Engineer: The target is a DUF1643 domain-containing protein from Lactiplantibacillus: MTVKSKQLAVGNTKSFTIQTESRFSKDGKHRLLLSYAWNDKLPSVLVITNFPGISNGLVSDLTTSLVINNVAVQGFGSVKLANLFSLVGGLGAKDAYTAGFVAATDQVILLEASKVNTVVIATGSFGSNNKRGKQRQNELLNQLKKADLISKVRWLVDDHGKPVHPLSTRKQWTLNDEKHAELPIKE

The starting design is a 69-residue minibinder: SAAEVAAIEYRILYAQNEIDIIQGGLRAMREYSGDHPSPATRDTMRRLRAMLRYSQRALRELQRELAAQ

A model of the two together, with the target as the first chain:
């Protein structure tokens, strides 16, 4: 027995399409990029966080969901996610011999940063205060500066201008667009 | 070996990041909820505190393992 669709009351229907893509290193151990696109008429953004979650474009995680929701509210039409450390599976990692990033990690970030309208640093206190996180963030910022991309950089901050991670704020995003943070250049 | 040290150091960085994020999330939830969080909010905070204890224990174990290298 079949109910024909034309006999149902049909209200105002809204549809959205999201194109997703994930890019991994050849050995599969590093998630180099994660992309979501829903409106090519709107600006694009690259968001940098600290470590990959479980997201692959089909399966999601809380950090990825918060990033997508917030950049959509900010008026962006696509988002790319990348990380200071690209190795998948922190506490559970099986490959004890690999550093937390590879040459491709920064190569992909720089290439994708050249293609987007805005680059958001969303690394929070890990990128600002942790010795290793700060070192990686400074290396990336120096490369962005050398590539003449630093003018695209904005910081995810709290109400006091302090850098935050997407998981450590429940408020609508504030992006710091007045000044780039003055960070030590690693040389 | 140098590879084993690097793997332990990576896991330490991961645990430190998890602790930082959970602590930030708990601070944000307290600020948002005030003195009388809902039952759902209290349950979420309880789960986050349990995750925090687990990550802090894992960090201490990793630090001991690193020191033994």
């Amino acid at each position: 027995m079949t109910v024909k669709s034309k006999q149902l009351a049909v209200g105002n229907t809204k549809s959205f399409t999201i194109q997703t893509e994930s890019r991994f290193s050849k050995d599969g151990k590093h998630r180099l990029l994660l992309s979501y696109a829903w409106n090519d008429k709107l600006p694009s953004v690259l968001v940098i966080t600290n470590f990959p979650g479980i997201s692959n474009g089909l399966v999601s995680d809380l950090t990825t969901s918060l990033v997508i929701n917030n950049v959509a509210v900010q008026g962006f039409g696509s988002v790319k996610l990348a990380n200071l450390f690209s190795l998948v599976g922190g506490l559970g990692a099986k490959d004890a011999y690999t550093a937390g990033f590879v040459a491709a990690t920064d190569q992909v970030i720089l290439l994708e940063a050249s293609k987007v309208n805005t680059v958001v640093i969303a690394t929070g206190s890990f990128g600002s205060n942790n010795k290793r996180g700060k070192q990686r963030q400074n290396e990336l910022l120096n490369q962005l500066k050398k590539a003449d991309l630093i003018s695209k950089v904005r910081w995810l901050v709290d109400d006091h201008g302090k850098p935050v991670h997407p998981l450590s704020t429940r408020k609508q995003w504030t992006l710091n667009d007045e000044k780039h943070a003055e960070l030590p250049i690693k040389e | 070996s140098a590879a084993e040290v690097a793997a332990i150091e990576y896991r330490i960085l991961y645990a430190q990041n998890e602790i930082d994020i959970i602590q930030g999330g708990l601070r944000a939830m307290r600020e948002y909820s005030g003195d009388h969080p809902s039952p759902a909010t209290r349950d979420t905070m309880r789960r986050l505190r349990a995750m925090l204890r687990y990550s802090q224990r894992a960090l201490r174990e990793l630090q001991r393992e690193l020191a033994a290298q």

How does it sit?

Analyst: Every structure and outcome here is computed, not measured. The binder's first helix forms the interface. Its Y10, L13 and Y14 cover a largely hydrophobic patch including target F51, F85, L87 and L91. Binder Q16, N17 and D20 hydrogen-bond to target N130, N50 and S125 respectively.

Engineer: In the first trial, how do Q to R at position 16 and A to R at 28 compare with this baseline?

Analyst: They probably underperform it badly. Binder Q16 bonds to target N130, and A28 grazes target S168 and R170; the variant has no reliable pose. Arginine near R170 may be repelled, though either mutation could be responsible.

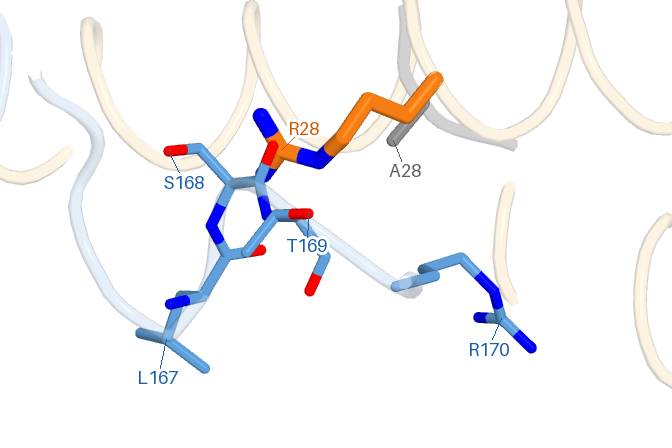
A to R at 28 on the baseline pose, old side chain gray and new orange, with target S168 and R170 blue. These views use one predicted model apiece and draw its polar contacts as dashes; the text counts only contacts that most of the models share.

Engineer: Do E to K at position 9 and R to A at 11 affect binding?

Analyst: They seem to: predicted binding weakens sharply. Binder E9 has no steady contact, but R11 lies against target L91. Losing that packing may be why the variant cannot be placed confidently.

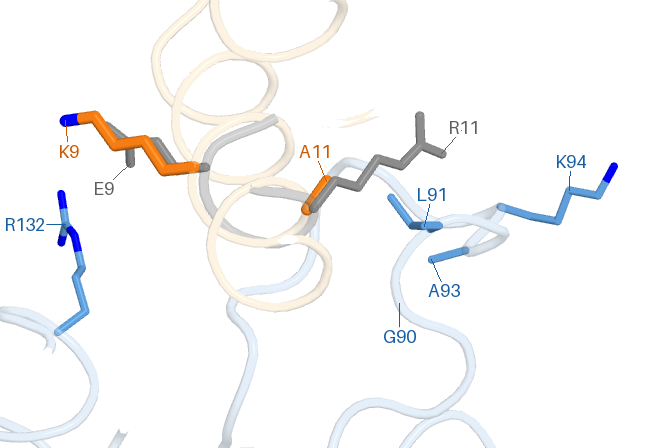
R to A at 11 and E to K at 9 on the baseline pose, with target L91 and R132.

Engineer: Is Q to E at position 16 with I to A at 21 an upgrade?

Analyst: Yes, a predicted upgrade, and the new baseline. Binder E16 keeps the bond to target N130. A21 still meets target H165 and L167, and its backbone now hydrogen-bonds to S168. Binder D20 gains a bond to target F126's backbone, while Y32 bonds to target D159 and rests against K171. A smaller residue 21 may let the helix settle closer, but neither mutation is isolated.

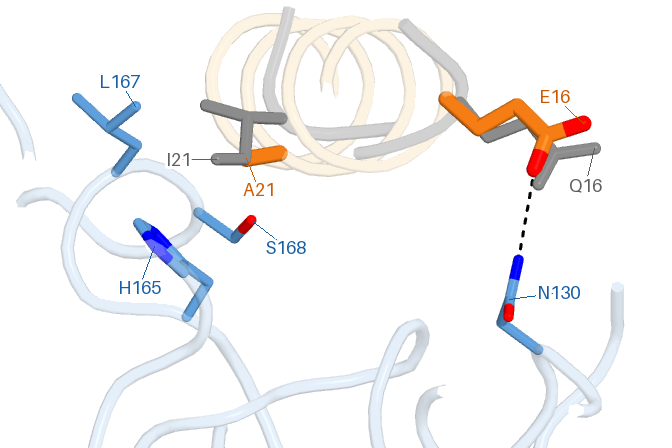
I to A at 21 and Q to E at 16, with target N130, H165, L167 and S168.

Engineer: Evaluate L to T at position 13 with E to W at 31.

Analyst: The pair probably falls far below the baseline. Binder L13 nestles among target F51, F85, F126 and R132, whereas E31 only brushes target H160. No dependable pose emerges, perhaps because threonine is too small and polar for that pocket.

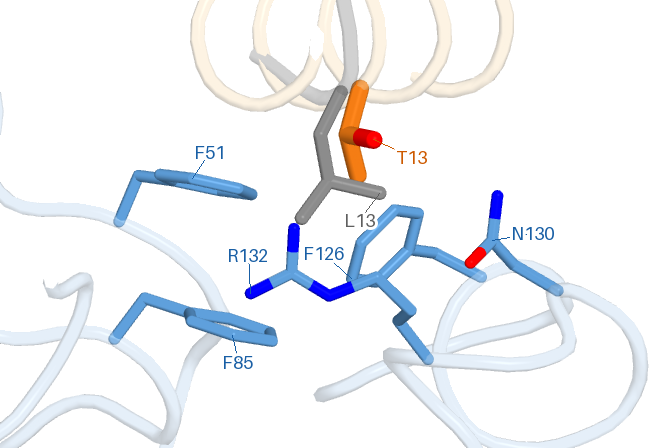
L to T at 13 on the baseline pose, with target F51, F85 and F126.

Engineer: Tell me whether E to Q at position 18, A to V at 21 and Q to R at 23 affect binding.

Analyst: They seem to: predicted binding improves, and all three carry forward. Binder V21 keeps target H165 and L167, though not the backbone bond to S168. Binder A28 and Y32 gain packing on target T169 and R170 respectively, while Y32 loses its bond to target D159. Valine may fill the space better, but positions 18 and 23, without steady contacts, also make the binder more positive.

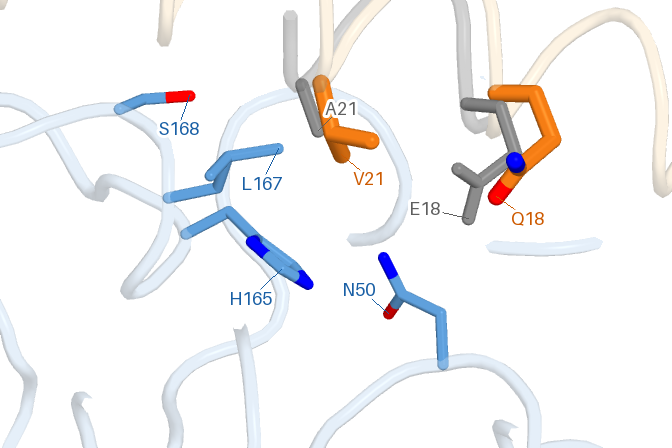
A to V at 21 and E to Q at 18, with target N50, H165 and L167.

Engineer: Are L to K at position 13, E to G at 16 and N to W at 17 an upgrade?

Analyst: No, a large predicted downgrade, with no trustworthy pose. Lysine brings charge into the target's aromatic pocket, glycine removes the side chain bonding to target N130, and tryptophan replaces the compact partner of target N50. Any could hurt.

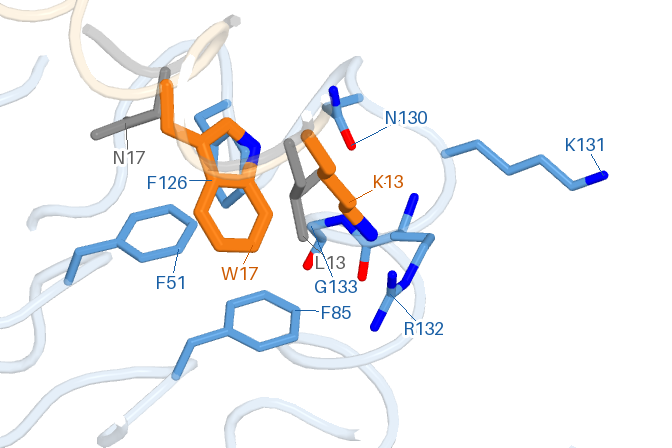
N to W at 17 and L to K at 13 on the baseline pose, with target F51, F126 and R132.

Engineer: How do Y to D at position 10, L to D at 13 and Y to F at 14 compare with the baseline?

Analyst: They probably do far worse. Binder Y10 contacts target F51, L87 and G100 and hydrogen-bonds to L87's backbone; binder Y14 covers target F51, G90 and L91. The variant's placement is uncertain, plausibly because burying aspartates at 10 and 13 is costly.

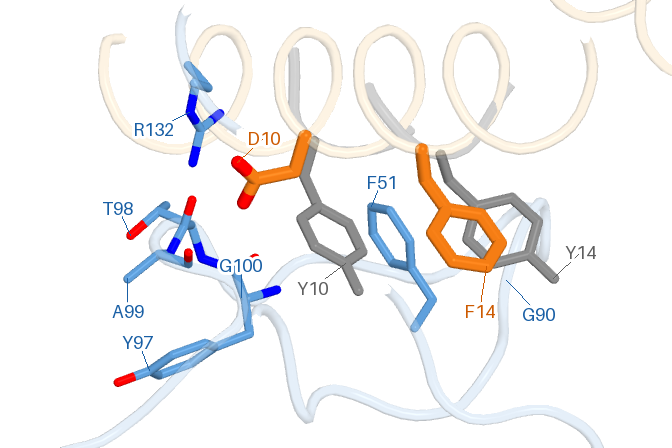
Y to F at 14 and Y to D at 10 on the baseline pose, with target F51, G90 and G100.

Engineer: Do S to D at position 55 and L to E at 62 change binding?

Analyst: They don't appear to in the prediction, so the baseline stays. On the binder's second helix, 55 picks up a faint touch of target L91 and 62 loses one. Binder R11 gains packing and a backbone bond with target A93, without evident benefit.

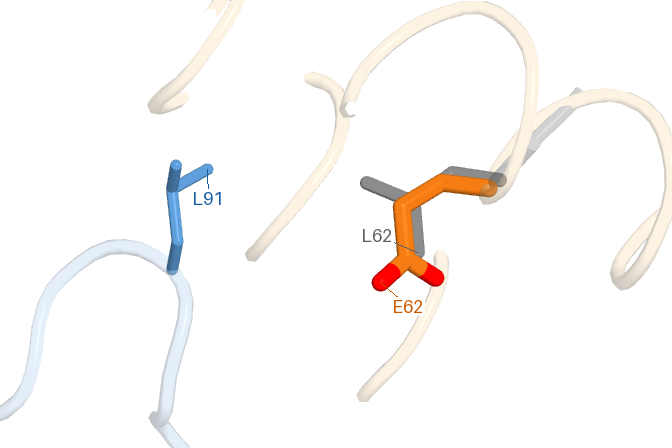
L to E at 62, with target L91.

Engineer: Is Y to L at position 10 with A to Y at 15 an upgrade?

Analyst: No, a steep computed downgrade. Binder L10 retains only target G100, losing F51, L87 and the backbone bond. Binder Y15 leans on target L91, which A15 merely grazes, but binder Y54 loses its packing there. Hydrophobicity alone may be insufficient at 10.

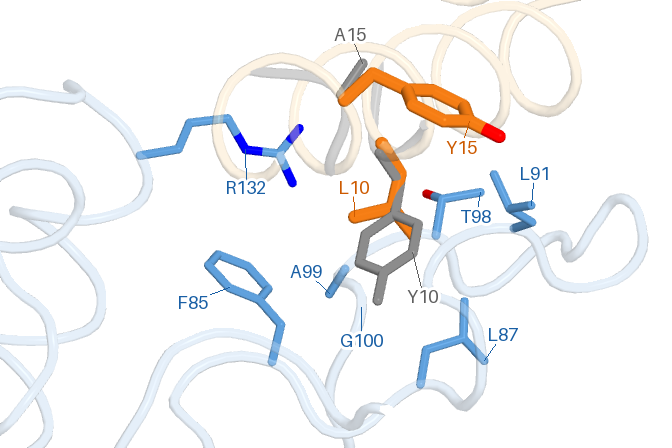
Y to L at 10 and A to Y at 15, with target L87, L91 and G100.

Engineer: Evaluate V to M at position 21 with A to S at 58.

Analyst: They probably trail the baseline by far, and no convincing pose results. Methionine may crowd target H165 and L167, where valine fits. On the second helix, serine adds polarity where binder A58 meets target L91.

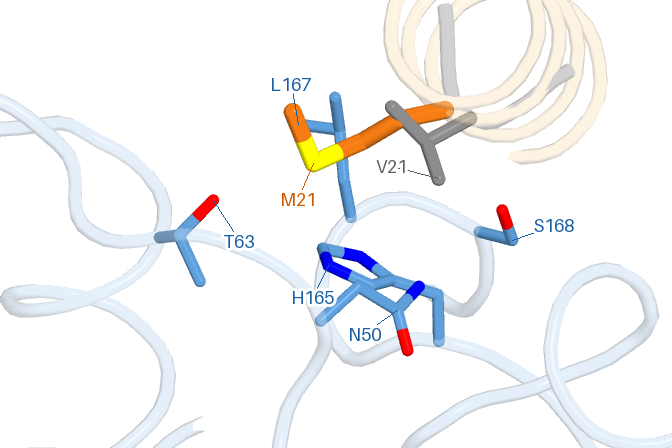
V to M at 21 on the baseline pose, with target H165 and L167.

Engineer: Do Y to D at position 10, T to V at 44 and A to E at 58 affect binding?

Analyst: Apparently: modelled binding weakens greatly, leaving the pose unresolved. Binder T44 has no steady contact, so the likelier causes are charges replacing Y10 and A58 beside hydrophobic target L87 and L91.

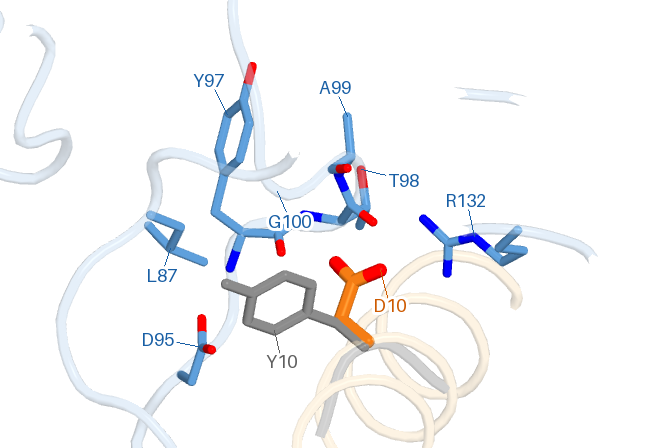
Y to D at 10 on the baseline pose, with target L87 and G100.

Engineer: Is Y to K at position 10 with A to M at 15 an upgrade?

Analyst: No, a major predicted downgrade, without a reliable pose. Binder A15 hardly reaches target L91, so losing Y10's ring against target F51 and L87 seems the stronger explanation.

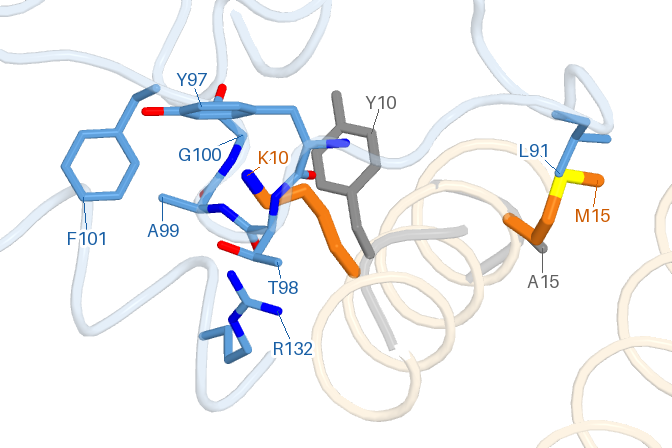
Y to K at 10 and A to M at 15 on the baseline pose, with target L91 and G100.

Engineer: How do L to P at position 13 and Y to L at 14 fare against the baseline?

Analyst: They probably underperform it severely, with no clear placement. Proline may distort the helix at the aromatic pocket, while leucine removes the ring covering target F51, G90 and L91.

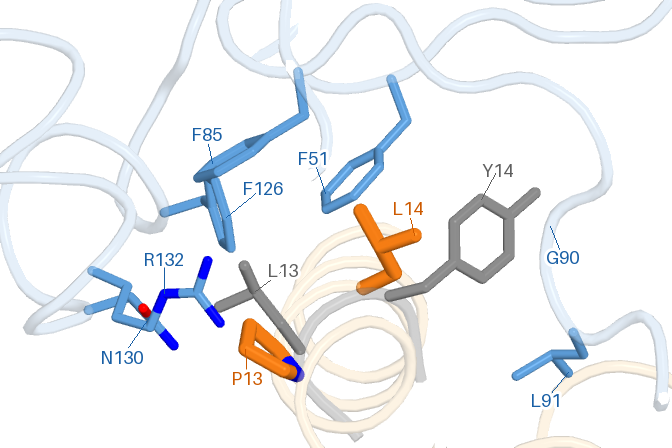
Y to L at 14 and L to P at 13 on the baseline pose, with target F51, L91 and F126.

Engineer: Tell me whether L to F at position 13 alone affects binding.

Analyst: It seems to: predicted binding drops steeply. Binder F13 keeps target R132 but loses F51, F85 and F126. The ring is presumably too bulky or rigid for the pocket leucine fits.

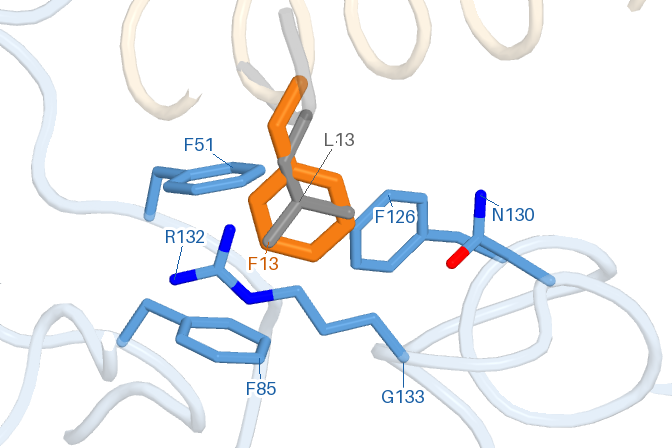
L to F at 13, with target F51, F85, F126 and R132.

Engineer: Are A to I at position 7, Y to L at 10 and G to H at 25 an upgrade?

Analyst: No, a large expected downgrade, with the pose in doubt. Binder A7 sits against target A96, and G25 skims target L167 and S168. Bigger residues may crowd both spots, compounding the loss of Y10.

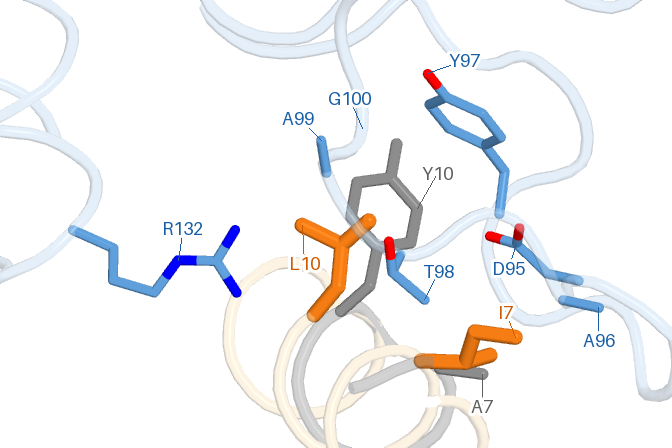
Y to L at 10 and A to I at 7 on the baseline pose, with target A96 and G100.

Engineer: Evaluate M to Q at position 51.

Analyst: It probably outperforms the baseline, and is kept. Neither residue at this second-helix position steadily touches the target, so contacts don't explain the gain.

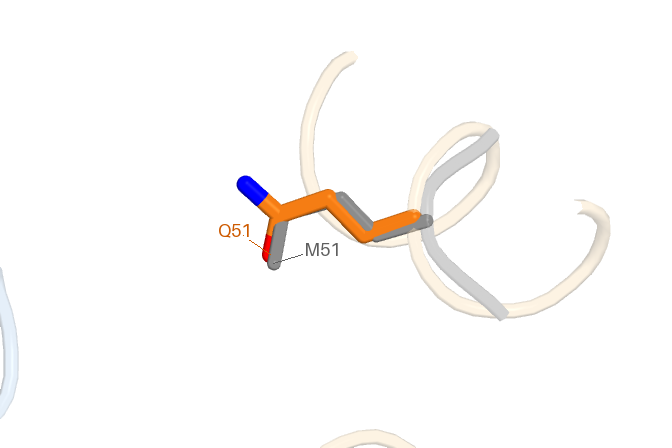
M to Q at 51, with no target residue close enough to draw.

Engineer: Which design is best overall?

Analyst: The one carrying E16, Q18, V21, R23 and Q51, predicted to be far better than the start, with a confident interface: SAAEVAAIEYRILYAENQIDVIRGGLRAMREYSGDHPSPATRDTMRRLRAQLRYSQRALRELQRELAAQ

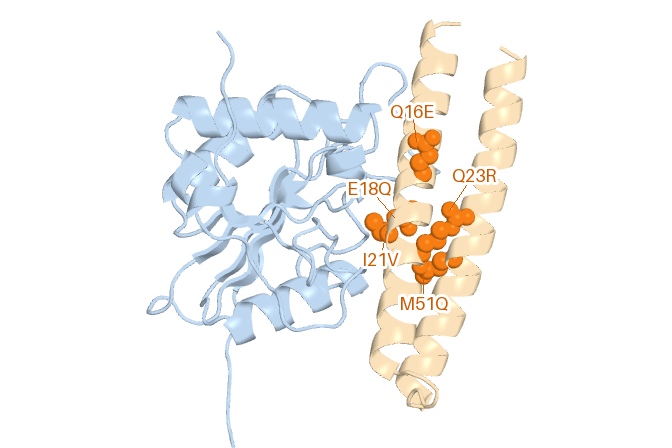
The final complex, target pale blue and binder pale orange, with side chains changed from the start as orange spheres.

Engineer: What does this target want from a binder?

Analyst: The predictions favor tyrosine at binder position 10, packing and bonding at target L87; leucine at 13, among target F51, F85 and F126; and tyrosine at 14, over target L91. Of these, only 13 is tested alone. Polar binder E16, N17 and D20 supply hydrogen bonds to target N130, N50 and S125. Compact nonpolar residues appear to suit binder positions 7, 21, 28 and 58, while binder M29 and Y32 lie against target R170. The predictions argue against charge on the hydrophobic patch, replacing Y10, reshaping L13, and adding bulk where small residues face the target.